# Mutating a minibinder for a Miltoncostaea glutathione S-transferase N-terminal domain-containing protein

Target sequence: MTLYDAPGCWKCVEVKRALDGLGLEYRAVTVRGDPAARAALVAAQGEPPQVPMLVDGGLAVWDRRRILAYLAETYGGAAPEGAGFRDLPSYMGGVCAVDDPGAC

Starting minibinder: MSREEAERYARVIKALLDPEEVASVVEAAERGDEEQLEAAKEQLRRKGLGGLTPEKVRAVGLALKEILEEEAS

This is the structural model for those sequences.
Amino acid sequence: MTLYDAPGCWKCVEVKRALDGLGLEYRAVTVRGDPAARAALVAAQGEPPQVPMLVDGGLAVWDRRRILAYLAETYGGAAPEGAGFRDLPSYMGGVCAVDDPGAC
Amino acid sequence: MSREEAERYARVIKALLDPEEVASVVEAAERGDEEQLEAAKEQLRRKGLGGLTPEKVRAVGLALKEILEEEAS
């Protein structure tokens, strides 16, 4: 299990807290200064890449709320607060664009 | 892709997508049409789900069909 993150990404911190709370082991990959990590994000997401992204087996899941919903479905974690995760608009989750991390 | 992996991913898709979106993935898998499978893959990407080739999308869609049929029985 791999989590792609970046410095200053508070949404990535929330995902790490959820993973830790579930007792799940994972490898954190910091995207800043890592062209291979950026390429992995683009391969899954397209341009522009964003963090957080969780890779679990052969599935990549991104943005905070979808990751939390995935953990809830798969590992019994708490569902994201607020509206149901099917109805999560992108602006509610905000994205940590790899090329503009201030946009978190 | 193992059968267990396909079933796991199918349950995630069922949970994350609207019923109409779920039906589109199942139909693409049933037909095996490359264009429909690419469209289903793109639909999954828009919902924050990646890492699946069209071949894997088909395997997952067939597992999803089985899950839906079990619920209907």

All structures and binding outcomes here are computed predictions, not measurements.

## Candidate 1

Q: If the binder takes Glu27Arg/Leu49Val, is binding predicted to suffer?

A: No, predicted binding improves greatly. Binder position 27, in helix 2, makes no steady target contact with either side chain. In the binder's loop, Leu49 rests against target Leu59 and Val61, while the shorter Val49 keeps only Leu59. These contacts do not explain the gain, and neither mutation can be credited alone. Both carry forward.

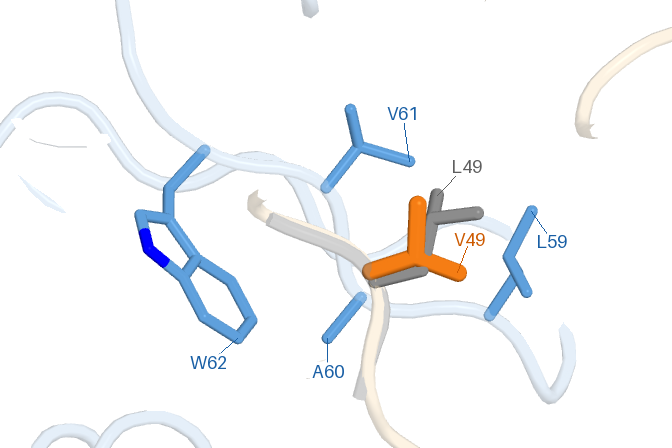
Leu49Val beside target Leu59, Ala60, Val61 and Trp62, with the old side chain gray, the new one orange and target residues blue. Throughout, dashed lines are the polar contacts of just the one model drawn; only those that persist from model to model count as bonds in the text.

## Candidate 2

Q: Plainly, is Arg8Tyr expected to help or harm binding?

A: It is predicted to harm it. Arg8, in binder helix 1, only grazes target Asp56, Tyr70 and Thr74. Tyrosine hydrogen-bonds to Tyr70 and leans on Thr74, but binder Val49 loses its contact with target Leu59. The rigid ring may make its new bond at the expense of the fit elsewhere. Arg8 stays.

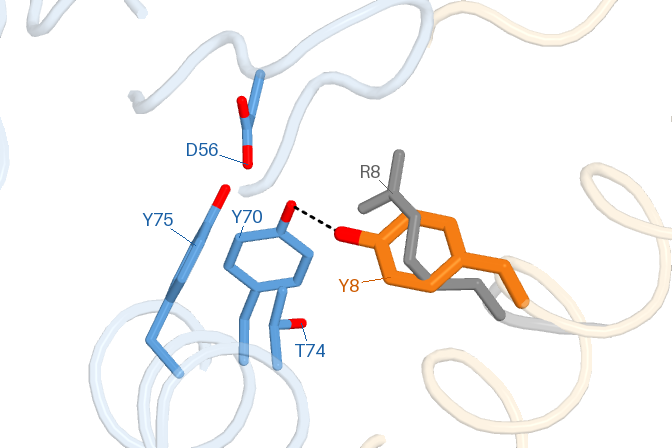
Arg8Tyr with target Asp56, Tyr70, Thr74 and Tyr75.

## Candidate 3

Q: Suppose we swap in Arg46Gln. Is that a predicted upgrade?

A: No, more of a wash. In binder helix 3, both residues make the same backbone-to-backbone hydrogen bond with target Ser90. That bond needs no particular side chain, which probably explains the tie. The mutation is not kept.

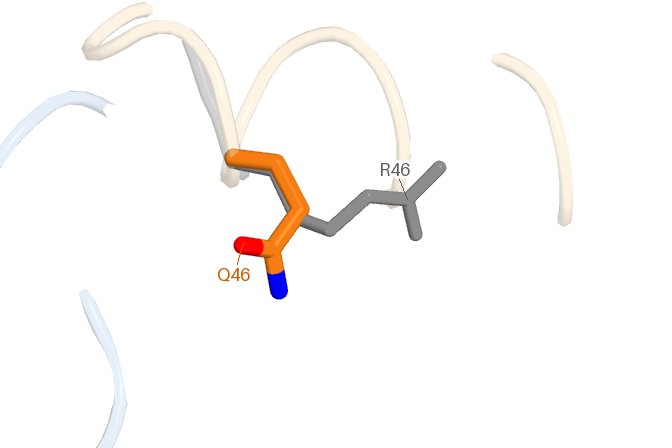
Arg46Gln, with no target residue near enough to draw.

## Candidate 4

Q: Does Leu17Ala outperform the best design so far in predicted binding?

A: No, it falls far behind. Leucine and alanine at this binder loop position both just brush target Arg86. Binder Lys47 loses its hydrogen bond to the Arg86 backbone, although binder Arg8 gains a salt bridge with target Asp56. Leucine's bulk may support the binder's own shape, and it stays.

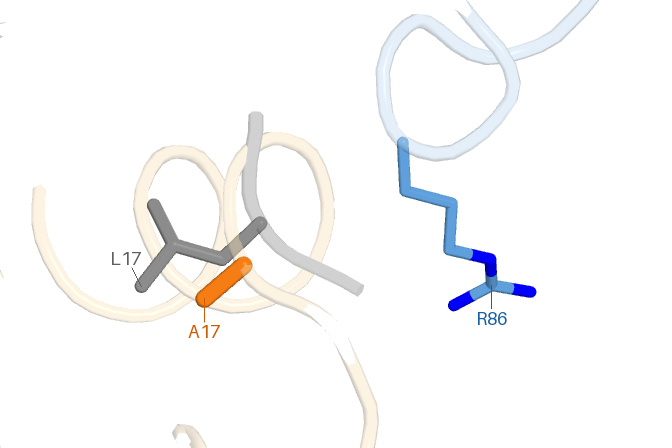
Leu17Ala near target Arg86.

## Candidate 5

Q: With Leu17Phe, does modelled binding suffer?

A: No, it holds steady. Phenylalanine is as marginal a partner for target Arg86 as leucine is. Set beside alanine, this suggests that a large hydrophobic side chain matters here for reasons other than direct contact. With nothing gained, Leu17 remains.

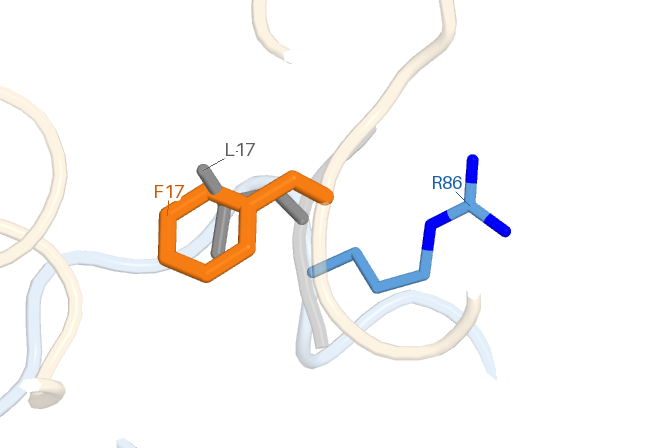
Leu17Phe near target Arg86.

## Candidate 6

Q: Does Val12Thr/Leu17Phe help or harm predicted binding?

A: It harms it. Binder Phe17 has no steady target contact here, but that mutation is neutral alone, which points to Val12Thr in helix 1. Threonine sits against target Tyr70 just as valine does. It replaces a methyl with a hydroxyl, which probably suits the aromatic surface less well. Neither mutation is kept.

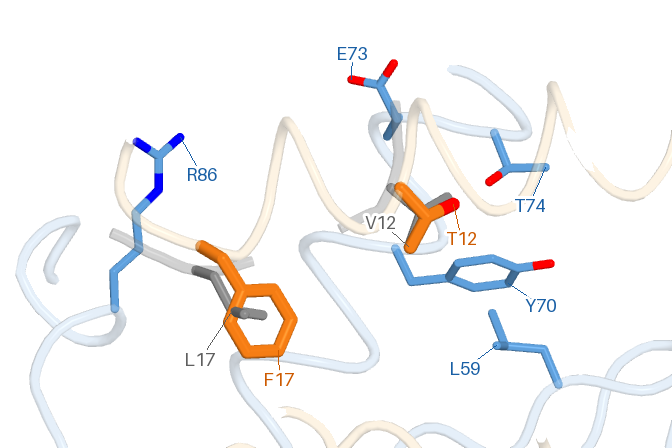
Val12Thr/Leu17Phe with target Leu59, Tyr70, Glu73, Thr74 and Arg86.

## Candidate 7

Q: Suppose we try Arg8Ile/Arg45Tyr. Do the predictions call it an upgrade?

A: No, a large downgrade. Binder Ile8 loses even arginine's light touch on the target. In binder helix 3, Arg45 hydrogen-bonds to the backbone of target Gln45 and lies against Gln45 and Trp62, whereas tyrosine only skims target Ala44 and Trp62. Both positions lose contact, so the blame cannot be divided, and both mutations are dropped.

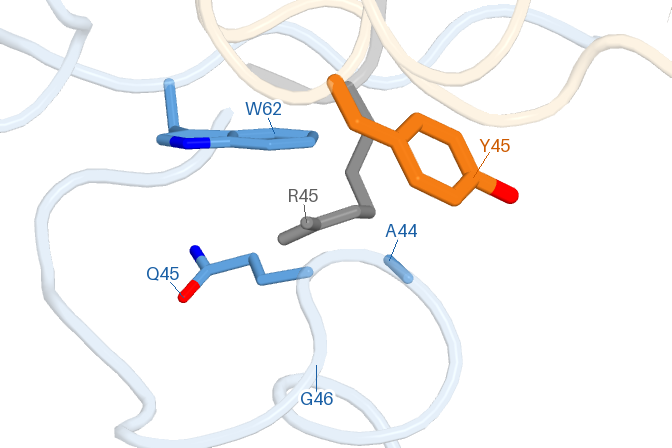
Arg45Tyr with target Ala44, Gln45, Gly46 and Trp62.

## Candidate 8

Q: Is Arg8Gln predicted to outperform the best design so far?

A: Yes, it outperforms it. Glutamine only grazes target Thr74, and the new contacts appear elsewhere. The backbones of binder Leu16 and Arg46 gain hydrogen bonds to target Arg66 and Ser90, and binder Asp18 settles against target Arg86, although binder Val49 slips off target Leu59. A smaller, neutral, flexible side chain may let the binder seat better. Gln8 carries forward.

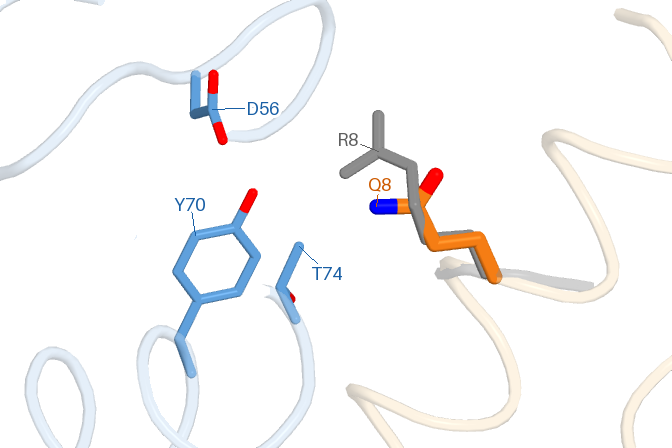
Arg8Gln with target Asp56, Tyr70 and Thr74.

## Candidate 9

Q: If we make Leu16Pro/Leu52Met, is binding expected to suffer?

A: Yes, severely. Leu16, in binder helix 1, lies against target Arg66 and Ala69 and hydrogen-bonds to Arg66 through its backbone. Proline trades all this for contact with target Phe85. In the binder's loop, Met52 keeps leucine's contact with target Leu59. Proline tends to disrupt helices and is the likelier culprit, but the pair cannot prove it. Both are discarded.

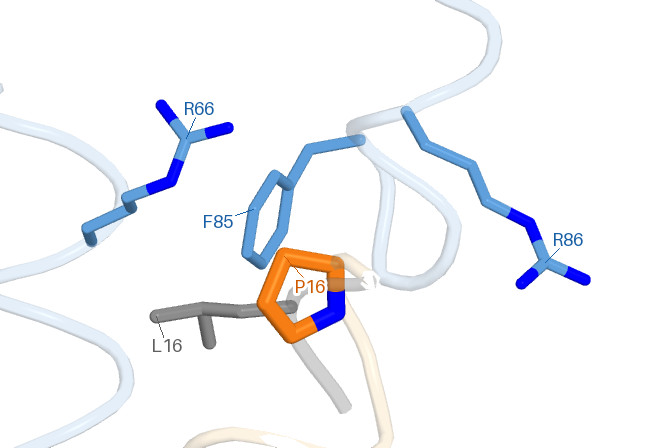
Leu16Pro, with the old binder laid onto the new pose, beside target Arg66, Phe85 and Arg86.

## Candidate 10

Q: Is Arg11Phe/Arg46Gln computed to help or harm binding?

A: To harm it. Phe11, in binder helix 1, still touches target Glu73 but cannot complement its negative charge as arginine can. Binder Gln46 keeps only the backbone-to-backbone bond with target Ser90, and binder Leu16 loses its bond to target Arg66. Arg46Gln is neutral on an earlier design, so suspicion leans toward Phe11 without being settled. Neither is kept.

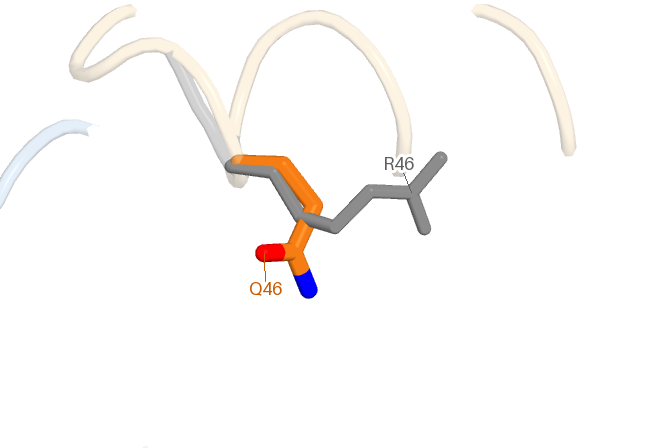
Arg46Gln, with no target residue within drawing range.

## Candidate 11

Q: Suppose Arg45Leu goes in. Is it an upgrade for modelled binding?

A: Yes, an upgrade. The binder's leucine gives up arginine's hydrogen bond and packing with target Gln45 but stays against target Trp62. Binder Tyr9 also gains contact with target Gly58. A compact hydrophobic side chain plausibly suits the tryptophan ring well enough to outweigh the lost bond. Leu45 carries forward.

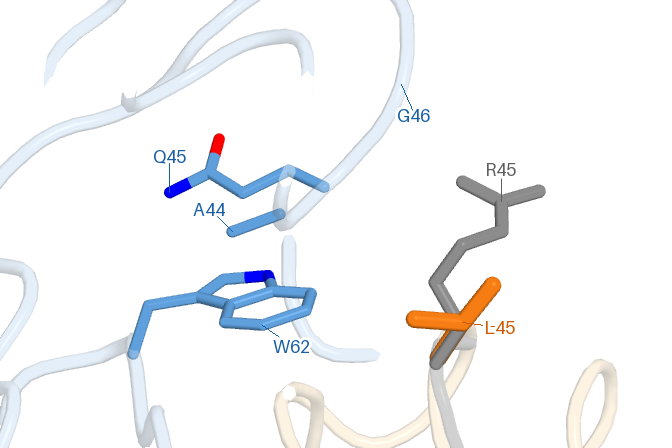
Arg45Leu with target Ala44, Gln45, Gly46 and Trp62.

## Candidate 12

Q: Does Val49Thr beat the best design so far in the predictions?

A: No, it underperforms by a wide margin. Both binder residues lightly touch target Leu59, Ala60 and Trp62, yet threonine costs the binder contacts with target Arg66, Arg86 and Ser90. The two side chains have similar shapes, so polarity is the likely problem: a hydroxyl in these nonpolar surroundings may unsettle the loop. Val49 stays.

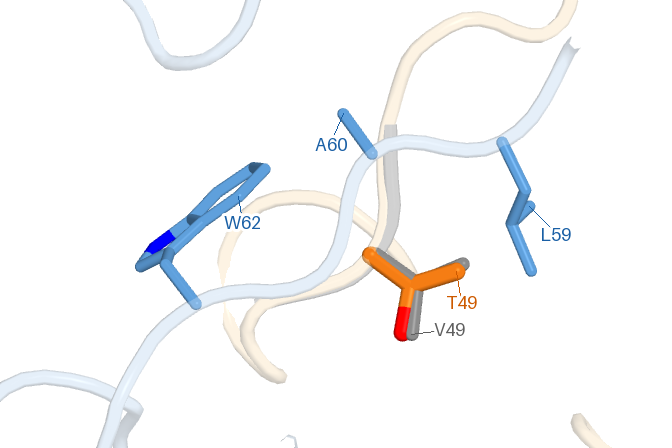
Val49Thr with target Leu59, Ala60 and Trp62.

## Candidate 13

Q: If Leu16Phe is made, does predicted binding suffer?

A: Yes, greatly. The ring reaches target Val61 and Tyr70 as well as Arg66 and Ala69, but the backbone hydrogen bond to Arg66 disappears. Binder Asp18 and Lys47 also lose their packing against target Arg86 and Pro89. The extra bulk may wedge this part of the interface apart, so Leu16 is retained.

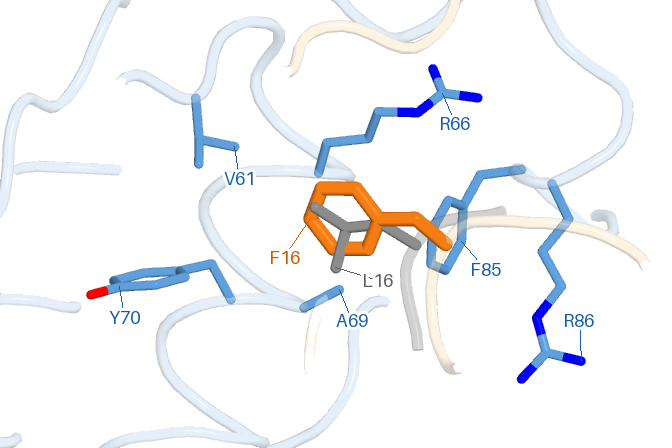
Leu16Phe with target Val61, Arg66, Ala69, Tyr70, Phe85 and Arg86.

## Candidate 14

Q: Plainly, does Leu17Gln help or harm in the model?

A: It harms predicted binding. Contact with target Arg86 stays marginal, while binder Leu16 loses its hydrogen bond to target Arg66 and binder Gln8 loses the one it now makes to target Thr74. With alanine also unfavorable and phenylalanine tolerated, position 17 seems to need both size and hydrophobicity. Leucine stays.

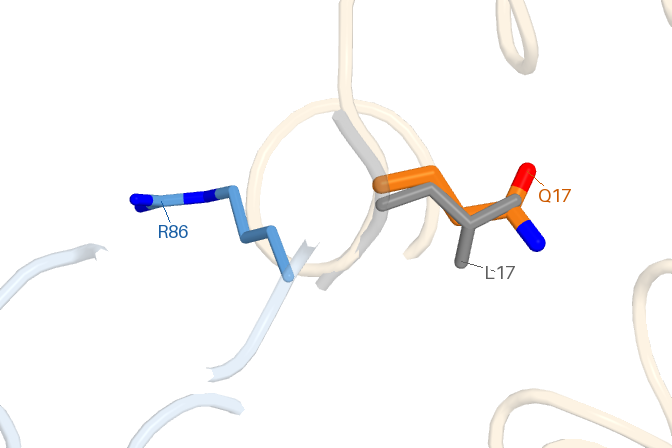
Leu17Gln near target Arg86.

## Candidate 15

Q: Suppose we swap in Lys47Arg. Is binding expected to be better?

A: No, it is a downgrade. Lys47, in binder helix 3, nestles against target Arg66, Leu88 and Pro89 and hydrogen-bonds to the Arg86 backbone. Arginine keeps that bond and adds one to the Leu88 backbone, but exchanges packing on Leu88 and Pro89 for Asp87. Both place a positive charge near Arg66, so the broader tip is the more likely problem. Lys47 remains.

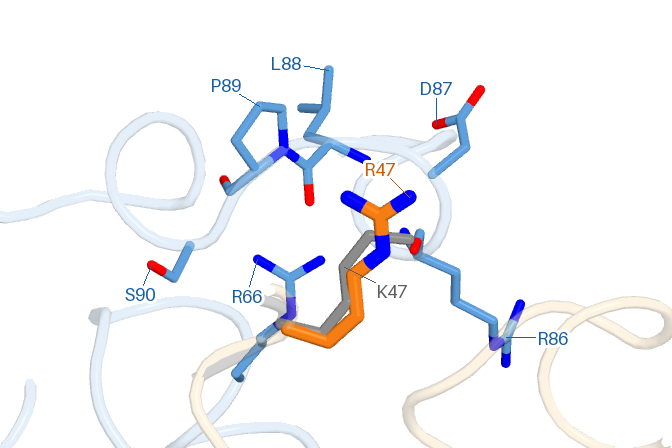
Lys47Arg with target Arg66, Arg86, Asp87, Leu88, Pro89 and Ser90.

## Candidate 16

Q: Does Asp18Trp outperform the best design so far at modelled binding?

A: No, it underperforms. Asp18, in a binder loop, touches target Arg86 and sits near the like-charged Asp87. Tryptophan removes that repulsion, hydrogen-bonds to Asp87 and spreads onto target Ala83. However, binder Gln8, Arg11 and Arg46 lose interactions with target Thr74, Glu73 and Ser90, suggesting that the large ring shifts the whole binder. It is not kept.

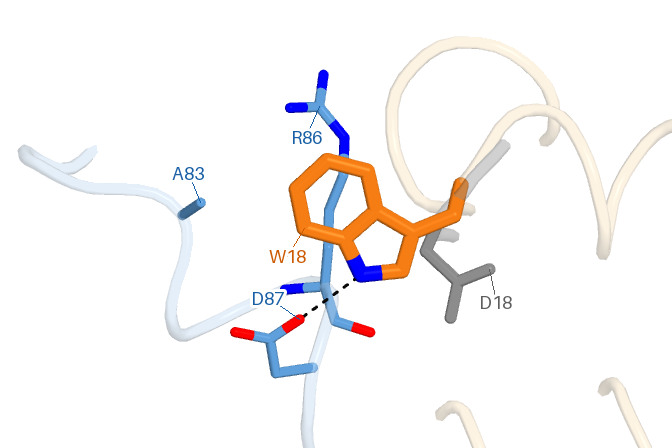
Asp18Trp with target Ala83, Arg86 and Asp87.

## Candidate 17

Q: With Gln8Thr/Val49Ile, is binding predicted to suffer?

A: Yes, by a lot. Binder Thr8, perhaps too short, loses glutamine's hydrogen bond to target Thr74 and has no steady contact. Binder Ile49 presses more firmly on target Leu59 than valine does, while binder Arg46 loses a bond to target Ser90. Either mutation could be responsible, and both are dropped.

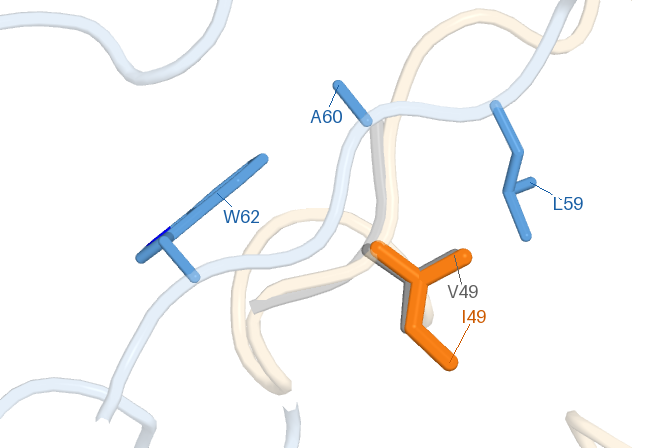
Val49Ile with target Leu59, Ala60 and Trp62.

## Candidate 18

Q: Does Gly48Met help or harm computed binding?

A: It harms it greatly. Methionine keeps this binder loop's backbone hydrogen bond with target Trp62 and adds packing on target Trp62, Asp63 and Arg66. But binder Leu45 comes off Trp62, and binder Leu16 comes off target Ala69. Glycine probably permits a close approach or a backbone turn that a long side chain hinders, and it stays.

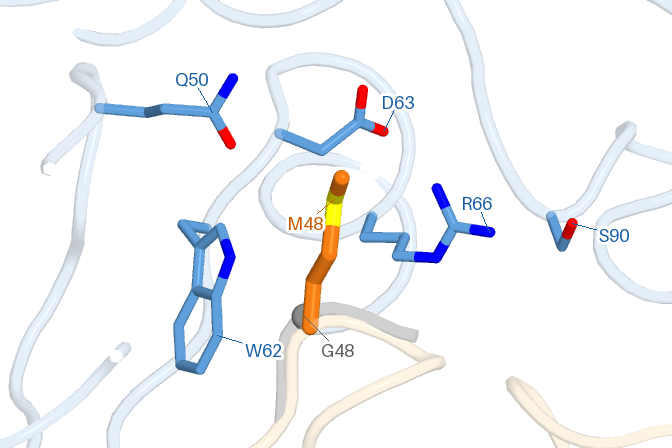
Gly48Met with target Gln50, Trp62, Asp63, Arg66 and Ser90.

## The resulting design

The best design overall is candidate 11, carrying Arg8Gln/Glu27Arg/Arg45Leu/Leu49Val. Its interface is confidently modelled, and its predicted binding is far better than that of the starting design.

Final sequence: MSREEAEQYARVIKALLDPEEVASVVRAAERGDEEQLEAAKEQLLRKGVGGLTPEKVRAVGLALKEILEEEAS

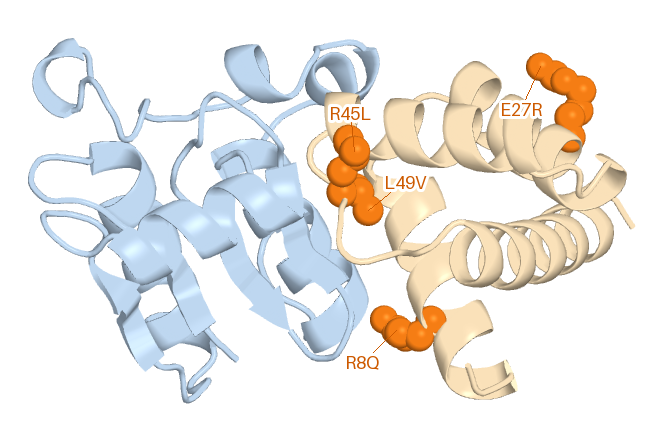
The whole final complex, with the target pale blue, the binder pale orange and side chains that differ from the start as orange spheres.

## What this target wants from a binder

The predictions favor a binder loop lying close along the target's strand, with binder Gly48 and Gly50 bonding backbone to backbone with target Trp62 and Ala60. Hydrophobic side chains flank this pairing: binder Leu45 on target Trp62, binder Tyr9 and Leu52 on target Leu59, and a nonpolar residue such as valine at binder position 49.

Along binder helix 1, they favor neutral, polar Gln8 by target Thr74, nonpolar Val12 on target Tyr70, medium-sized Leu16 against target Arg66 and Ala69, and probably a positive Arg11 by target Glu73. Binder position 17 does best large and hydrophobic, despite hardly meeting the target. Lysine is preferred to arginine at binder position 47, beside target Leu88 and Pro89, while position 46 holds target Ser90 through its backbone.

The predictions disfavor polar replacements at binder positions 12, 17 and 49, alanine at 17, and added bulk at 16, 18 and 48. A side chain that gains contacts of its own often costs others across the interface, so judge each mutation by the whole fit.